User: The target is a nucleotidyltransferase domain-containing protein from Marivirga: MDRENRNNKGTDIQNALNIAKKYRDVVSDLPHFNELWLFGSFVRGDFHKDSDLDIAVIFDNYQSKMDIQLELMRLRRNIDSRIEPHPFRKVEFNSYNPLIDEIKKYGKVIS

The starting antibody Fv, numbered sequentially along each chain, is: VH: DVQLQESGPGLVKPSQSLSLTCSVTGYSISRGRILSWIRQFPGNKLEWMGYIYNDLLTNFNPSLKSRFSITRDTSKNQFFLKLNSVTTEDTATYYCTRTQNRDKYILFWGQGTSVTVSS VL: DIQLTQTTSSLSASLGDRVTISCRASQDADNRLNWYQQKPDGTVKLLIYYASNLHSGVPSRFTASGSGRDYSLAISNLEQEDIATYFCQQYWSLTWTFGGGTKLEIK

Backbone model:
């Protein structure tokens, strides 16, 4: 049980990274796309099989957060339904903010 | 090969609407593409008018927002410019273009179509 | 919005010369700056993207540099085919803008 759980967590993290890479390849076609980060429970190691894949998607800018959110949710459909996209403007992502500090401290940029 | 070709009237009277068509060959616009209209005034100044990525995600130059729109017909692989209430200041060569999605540069330019706004 | 200023609107040079074309942004463009060549017949081609990257097929005598607000395009060993107008373009802001252009002539 303990060894199997350690292997499953390592495999789950690698699977999350692979899913994030597939998502990055699709969303990088969006207007003003900048960069993408995996964060949240998968990166902190407190995930379970039903956990969301929290993905920060950074744009240089966008007009409507609602519209970009809808498109980001549409784009996950052919990849993984656990993806939870969080759009940010670059100026917003460069600001001092506890959530953004957490993403930058514990998150992983997907290149 | 990817080609974009503008078509429409070369002469429009002031206060009327300008409508132009961009016909696209070599790729499908039904997938999300950054498709723009750009105009070049006498004296060579270039102005980006706006883009459409899909029917949800659009971005228009604020100076034109209330007069300008872009639409698409994906079944004909065409996109369109409409500019309302034109004046002589709208006299220009109009280009339809496609921006490379990943690297965000304008890769494909149409040949341009000259539009004169005159009484 | 970010305005781009190309202070030299017209430039005359000789075959084999090196010329430099400047582009200054009204605020930091964070390297989201491209360079285009427009030939006398009106055709437009990409030269440089993301401030300094040479587009595939563009001769290596074209180079570019800059950051922040100040960008430049350099053309070494000028050839007859380089007769054109050169435009910078930024895509950092939601409203994309072009510089006013620099017309290059060979004397």
């Amino acid at each position: 049980m303990d060894r199997e759980n350690r292997n499953n967590k390592g495999t789950d993290i690698q699977n999350a990274l692979n899913i994030a890479k597939k998502y990055r390849d699709v969303v990088s076609d969006l207007p003003h796309f900048n960069e993408l980060w995996l964060f949240g429970s998968f990166v902190r190691g407190d995930f379970h099989k039903d956990s969301d894949l929290d993905i920060a998607v950074i744009f240089d800018n966008y007009q409507s957060k609602m519209d970009i959110q809808l498109e980001l949710m549409r784009l996950r459909r052919n990849i993984d339904s656990r993806i939870e996209p969080h759009p940010f403007r670059k100026v917003e992502f460069n600001s001092y903010n506890p959530l953004i500090d957490e993403i930058k401290k514990y998150g992983k940029v997907i290149s | 090969d990817v080609q974009l070709q503008e078509s429409g009237p070369g002469l429009v009277k002031p206060s009327q609407s300008l409508s132009l068509t961009c016909s696209v060959t070599g790729y499908s616009i039904s997938r999300g593409r950054i498709l723009s209209w750009i105009r070049q005034f006498p004296g060579n100044k270039l102005e980006w008018m706006g883009y459409i990525y899909n029917d949800l995600l659009t971005n228009f130059n604020p100076s034109l927002k209330s007069r300008f729109s872009i639409t698409r017909d994906t079944s004909k692989n065409q996109f369109f410019l409409k500019l309302n209430s034109v004046t002589t200041e709208d006299t220009a060569t109009y280009y339809c273009t496609r921006t490379q999605n990943r690297d965000k540069y304008i890769l494909f330019w149409g040949q341009g179509t000259s539009v004169t706004v005159s009484s | 919005d970010i305005q781009l200023t190309q202070t030299t609107s017209s430039l005359s040079a000789s075959l084999g010369d090196r010329v430099t074309i400047s582009c200054r942004a009204s605020q930091d463009a964070d390297n989201r700056l491209n360079w285009y060549q427009q030939k006398p017949d009106g055709t437009v081609k990409l030269l440089i993207y993301y401030a300094s990257n040479l587009h595939s097929g563009v001769p290596s005598r074209f180079t570019a540099s800059g950051s922040g607000r100040d960008y430049s395009l350099a053309i070494s060993n000028l050839e007859q085919e380089d007769i054109a107008t050169y435009f910078c373009q930024q895509y950092w802001s939601l409203t994309w803008t072009f510089g006013g252009g620099t017309k290059l002539e060979i004397k």

All structures and binding effects here are computed predictions, not laboratory measurements.

How does heavy I34V/light Y91K stack up against the starting design on binding?

Model: Ahead of it, by prediction, so it becomes the running best. In CDR-H1, the smaller valine keeps isoleucine's contact with target P31. In CDR-L3, tyrosine grazes target H32, whereas lysine grazes the oppositely charged D60. Heavy Y53 gains contact with target E71, and heavy T58 and N59 with Q63, while heavy R102 loses its hydrogen bond to S28. These shifts may help on balance, but neither mutation can be credited alone.

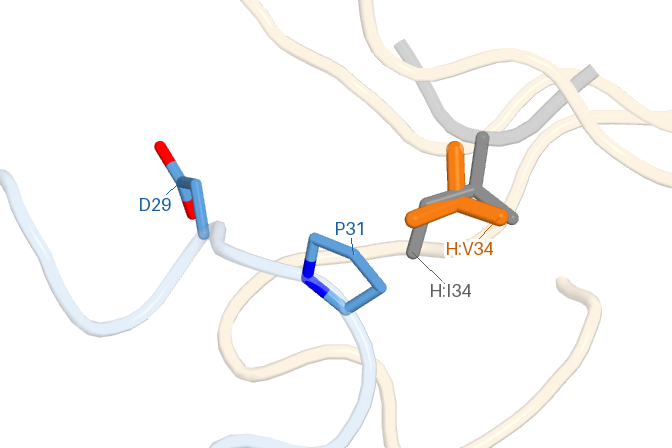
Heavy I34V near target D29 and P31, with the old side chain gray, the new one orange and target residues blue. Throughout, dashed lines are the polar contacts of just the one model drawn; the discussion ignores those that don't recur across predictions.

User: True or false: heavy Y51R/L57F would outperform the running best in binding the target.

Model: False, it is predicted to underperform badly. Both positions are in CDR-H2. Heavy Y51 lies against target P31 and H32 and hydrogen-bonds to H32, while heavy L57 rests on helix residues D67, I68 and E71. The variant cannot be placed reliably, so its contacts are unknown. A flexible, charged arginine may be a poor substitute for the ring.

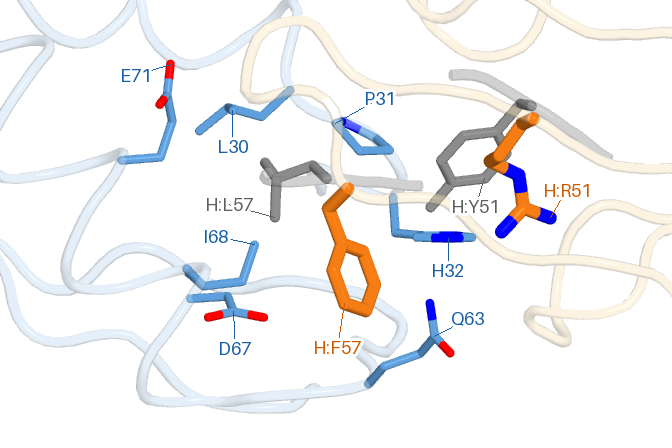
Heavy Y51R/L57F overlaid on the earlier design's pose, with target P31, H32, D67, I68 and E71.

User: Suppose someone swapped in heavy G32P. Would that be an upgrade for binding?

Model: Yes, a predicted upgrade, and it joins the running best. Glycine and proline both only brush target D29, so contacts don't explain the gain. Proline restricts the backbone and may steady CDR-H1 in a useful shape.

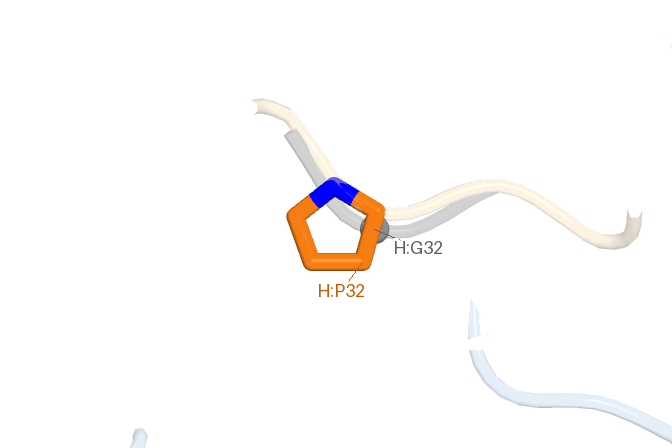
Heavy G32P, with no target residue close enough to draw.

User: Rate heavy N59S/light W92Y as positive, negative or null for affinity.

Model: Strongly negative, by prediction. Heavy N59 touches target Q63, which the shorter serine no longer steadily reaches. Light W92 in CDR-L3 spans target D60 and K90, but tyrosine keeps only D60. Heavy L56 also leaves target D67. Both replacements are smaller, so lost surface coverage is a plausible cause.

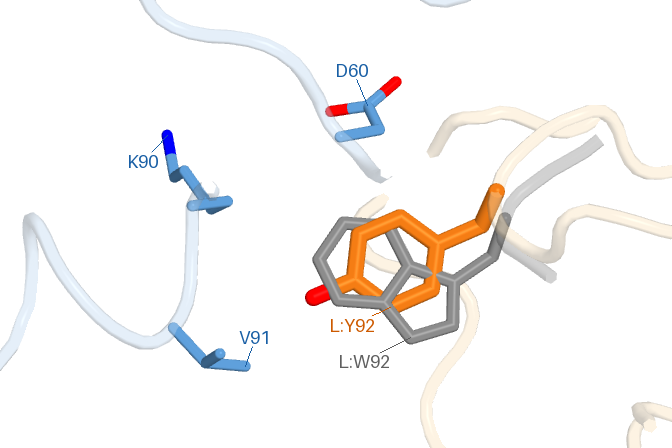
Light W92Y beside target D60, K90 and V91.

User: Where does heavy L56Y/light K91Y stand against the running best?

Model: Behind it in predicted binding. Heavy L56 in CDR-H2 touches target D67, and tyrosine extends that to L70 and E71, with a hydrogen bond to E71. Heavy N101 and K104 also gain contact with target D29 and F33, respectively. Restoring light Y91, however, gives up lysine's slight contact with target D60. Either that lysine matters or the larger ring has a hidden cost; added contacts don't guarantee a better design.

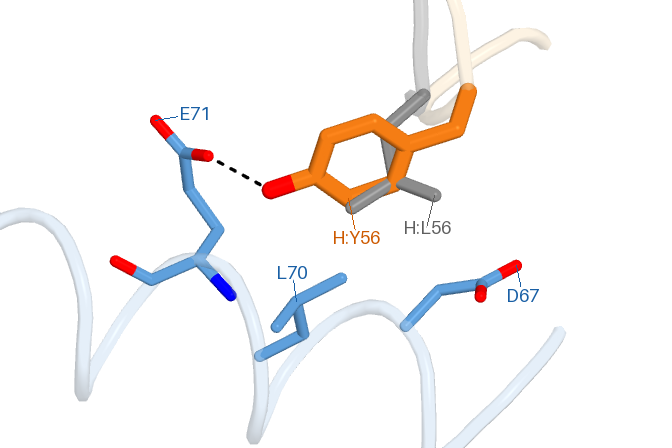
Heavy L56Y beside target D67, L70 and E71.

User: True or false: heavy Y51S would beat the running best.

Model: False, it is expected to fall far short. Serine keeps a hydroxyl but lacks the ring that meets target P31 and holds tyrosine's hydroxyl out toward H32. No dependable binding arrangement emerges. As the only mutation, it shows how much the modelled interface relies on heavy Y51.

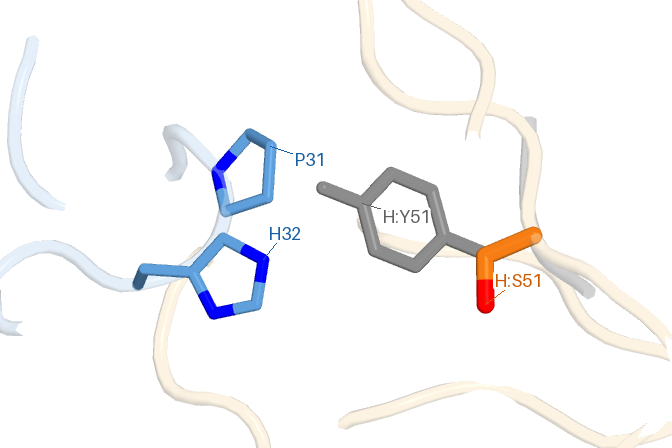
Heavy Y51S overlaid on the earlier design's pose, beside target P31 and H32.

User: Would swapping in heavy N54T/N59D be an upgrade?

Model: No, a large predicted downgrade. In CDR-H2, heavy N54 hydrogen-bonds to target E71 and heavy N59 touches Q63. The variant's placement is too uncertain to assign contacts. Threonine may not reproduce asparagine's geometry, and aspartate brings negative charge toward an already acidic patch, but the two effects cannot be separated.

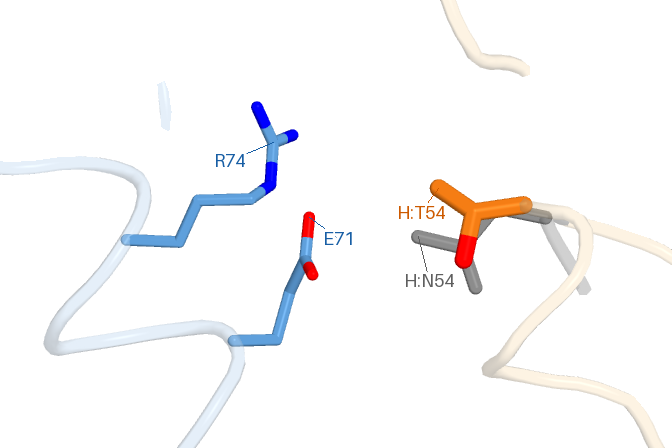
Heavy N54T near target E71 and R74.

User: Is heavy Y53H/L56S positive, negative or null for affinity?

Model: Very negative, the predictions say. Heavy Y53 in CDR-H2 covers target D29, L30 and P31, while histidine keeps only L30 and P31. Serine at heavy 56 merely skims target D67, where leucine sits against it. The binder also shifts on the target, perhaps because smaller, more polar side chains give the loop less support.

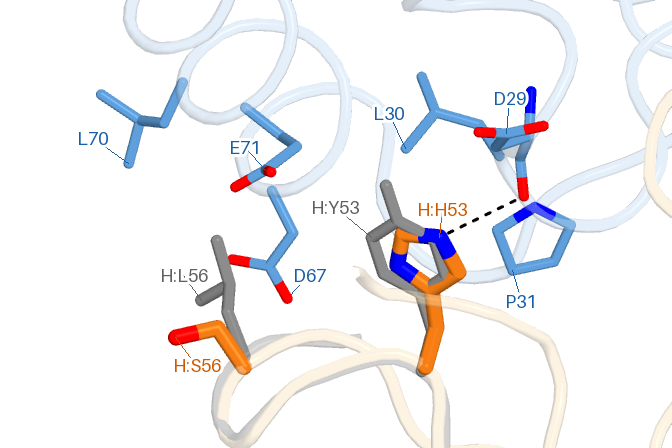
Heavy Y53H/L56S with target D29, L30, P31, D67, L70 and E71.

User: How does heavy Y51D compare with the running best?

Model: It is predicted to be far behind. Tyrosine's fit against target P31 and H32 gives way to a complex that cannot be modelled with confidence. Aspartate could in principle hydrogen-bond to histidine, but it is short and costly to bury. With serine also faring poorly, a polar group alone seems insufficient here.

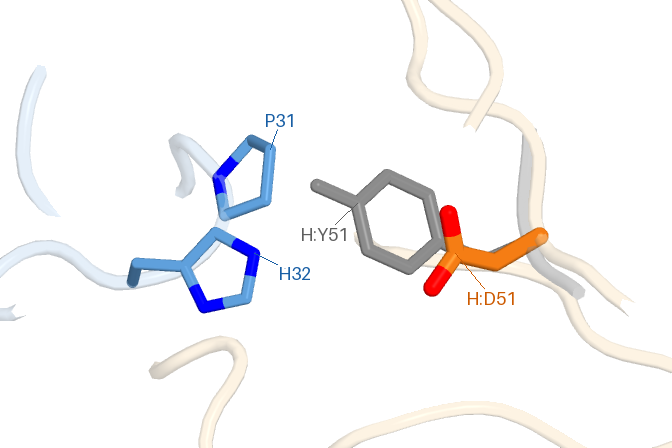
Heavy Y51D overlaid on the earlier design's pose, beside target P31 and H32.

User: True or false: heavy N54P would bind better than the running best.

Model: False, the prediction is much worse, with no trustworthy placement. Proline cannot donate the hydrogen bond that asparagine makes to target E71, and it may distort the CDR-H2 turn. The backbone restraint that appears useful at heavy 32 does not transfer to this position.

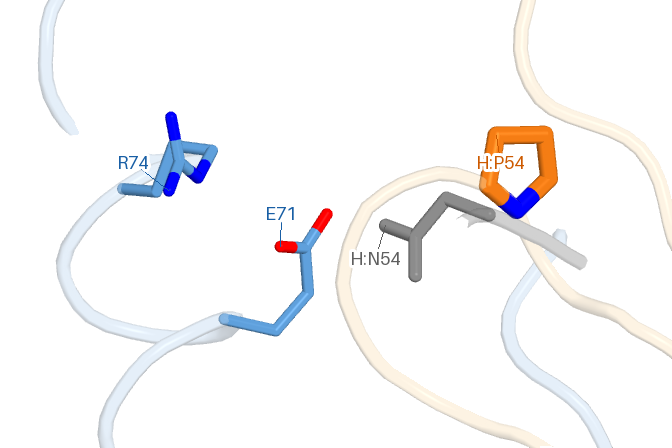
Heavy N54P near target E71 and R74.

User: Suppose someone introduced heavy Y53W/light L94D. Is that an upgrade?

Model: No, a steep downgrade in predicted binding. Tryptophan keeps tyrosine's contacts with target D29, L30 and P31 and adds a hydrogen bond to E71. But light L94 in CDR-L3 nestles among target H32, N61, Y62 and Q63, and aspartate retains only N61. Heavy Y51 also loses its hold on target H32, and heavy L56 on D67. Putting a charge in leucine's place is the likelier culprit, though tryptophan is not tested alone.

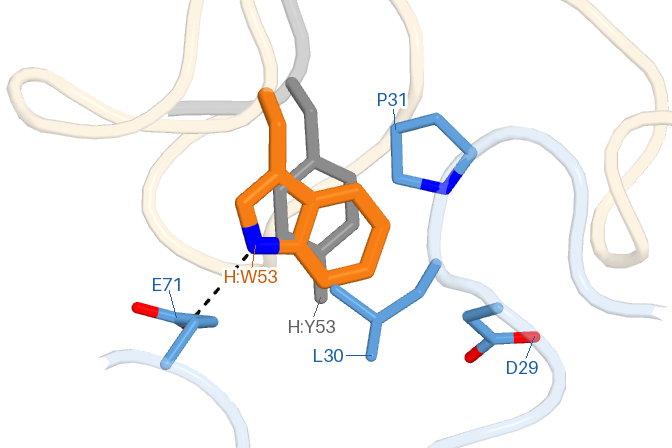
Heavy Y53W beside target D29, L30, P31 and E71.

User: Rate heavy D103G/light R32L for affinity.

Model: Most likely a large negative, going by the model. Heavy D103 in CDR-H3 touches target P31 and hydrogen-bonds to the H32 backbone, while glycine only grazes S28. Light R32 in CDR-L1 forms a salt bridge with target D60, though it lies near the like-charged K90. Leucine still touches D60 but has no charge. Light W92 loses target D60 and K90, and heavy L56 loses D67. These losses apparently outweigh both the relief of repulsion and a new contact between heavy R102 and target R24.

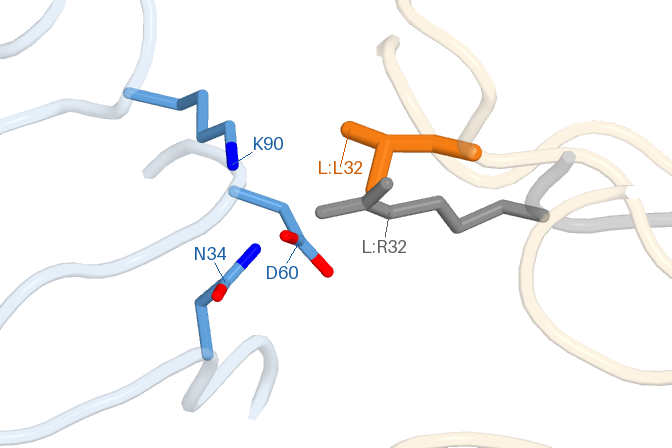
Light R32L near target N34, D60 and K90.

User: How does heavy D55E/Q100N stack up against the running best?

Model: Ahead of it in predicted binding, so both mutations are carried forward. Neither heavy 55 in CDR-H2 nor heavy 100 in CDR-H3 steadily touches the target, before or after, so contacts offer no explanation. Each mutation preserves the chemistry while changing side-chain length, which might subtly adjust the loops.

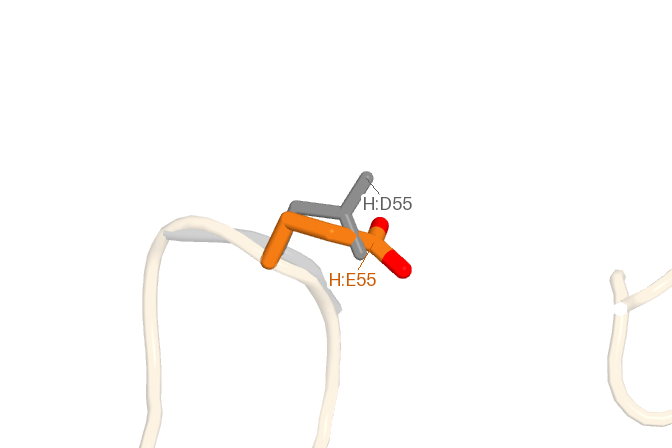
Heavy D55E, with no target residue near enough to show.

User: True or false: heavy R33S/Y51L would outperform the running best.

Model: False, it is computed to do much worse. Heavy R33 in CDR-H1 lies against target D29 and forms a salt bridge with it, whereas serine has no lasting contact. Leucine at heavy 51 keeps target P31 but loses tyrosine's contact and hydrogen bond with H32. Heavy L56 also leaves target D67. Light W96 now touches target H32 and heavy Y53 hydrogen-bonds to E71, but that seemingly does not compensate.

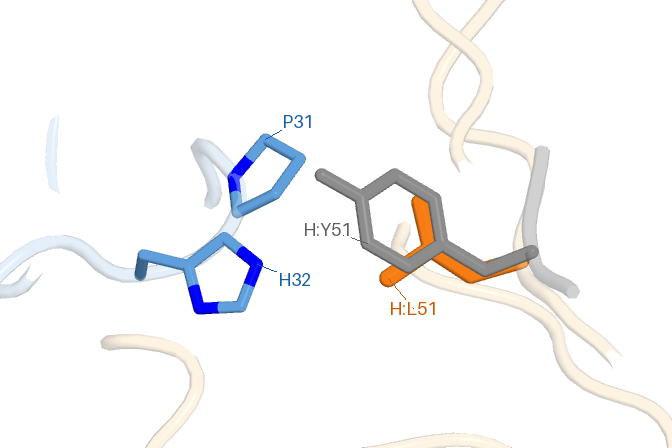
Heavy Y51L beside target P31 and H32.

User: Would putting in heavy R33W/Y53N be an upgrade?

Model: No, a major predicted downgrade. Tryptophan cannot supply arginine's salt bridge to target D29, and asparagine lacks the ring that tyrosine spreads over D29, L30 and P31. The variant has no convincing placement, perhaps because both mutations weaken the hold on the same stretch of target.

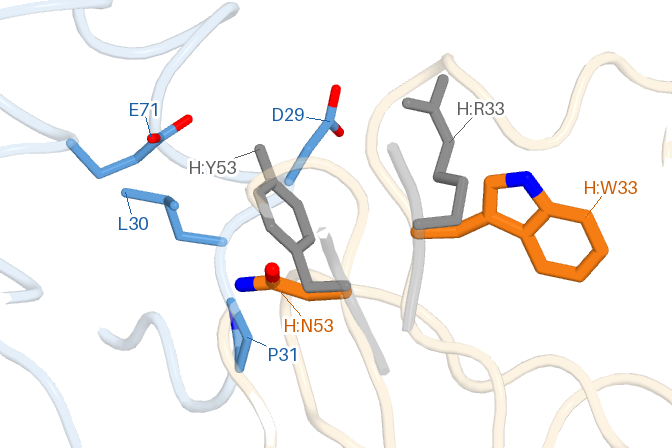
Heavy R33W/Y53N overlaid on the earlier design's pose, with target D29, L30, P31 and E71.

User: Positive, negative or null for affinity: heavy L56M/light L94F?

Model: Negative, by prediction. Methionine only brushes target D67 and L70, where leucine sits firmly on D67. Phenylalanine at light 94 keeps target N61, Y62 and Q63 but loses H32. Heavy N59 also loses target Q63, and light W92 loses V91. Both replacements are hydrophobic, so shape probably matters as well.

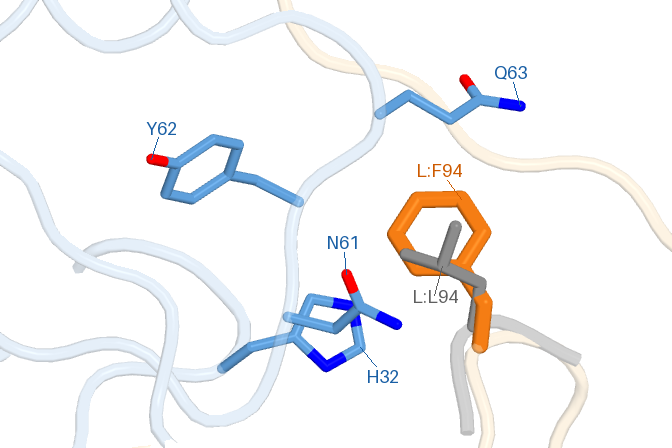
Light L94F among target H32, N61, Y62 and Q63.

User: How does heavy L57F/N101S measure up to the running best?

Model: It is predicted to trail. Phenylalanine keeps leucine's contacts with target D67, I68 and E71, and serine in CDR-H3 grazes S28 and D29 as asparagine does. However, heavy N54 loses its hydrogen bond to target E71 and heavy L56 leaves D67, suggesting that the ring displaces its neighbours. Since this variant can still be placed, Y51R looks like the bigger problem in the earlier heavy Y51R/L57F trial.

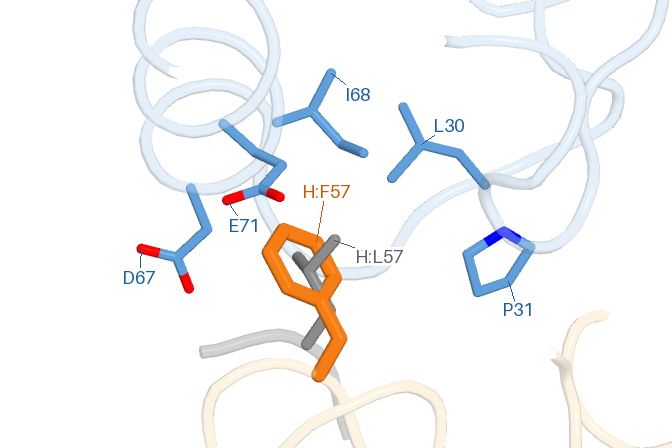
Heavy L57F with target L30, P31, D67, I68 and E71.

User: Which design is best overall, and what does this target want from a binder?

Model: The best carries heavy G32P/I34V/D55E/Q100N and light Y91K. It is predicted to bind far better than the start, with a confidently modelled interface: VH: DVQLQESGPGLVKPSQSLSLTCSVTGYSISRPRVLSWIRQFPGNKLEWMGYIYNELLTNFNPSLKSRFSITRDTSKNQFFLKLNSVTTEDTATYYCTRTNNRDKYILFWGQGTSVTVSS VL: DIQLTQTTSSLSASLGDRVTISCRASQDADNRLNWYQQKPDGTVKLLIYYASNLHSGVPSRFTASGSGRDYSLAISNLEQEDIATYFCQQKWSLTWTFGGGTKLEIK

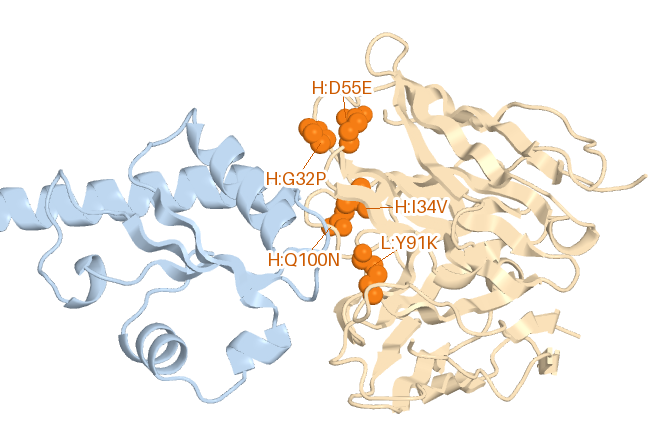
The final complex, with the target pale blue, the binder pale orange and side chains that differ from the start as orange spheres.

The predictions favor a close fit around the target's D29 to H32 stretch. That means tyrosine at heavy 51, supplying both a ring and a hydrogen bond, a large aromatic at heavy 53, valine at heavy 34 and aspartate at heavy 103. Arginines at heavy 33 and light 32 pair with target D29 and D60.

On the target's D67 to E71 helix, they favor asparagine at heavy 54 and leucines at heavy 56 and 57. Heavy N59 meets target Q63, light L94 fits between H32 and the N61 to Q63 loop, and light W92 covers D60, K90 and V91.

The evidence is firmest for heavy Y51, heavy N54 and the proline at heavy 32, since the other positions change only in pairs. The predictions argue against shrinking the aromatics, removing the salt bridges, putting proline at heavy 54, or replacing the interface leucines with polar or bulkier residues. The computed gains come from modest changes at or beyond the edge of the contacts, leaving the central side chains intact.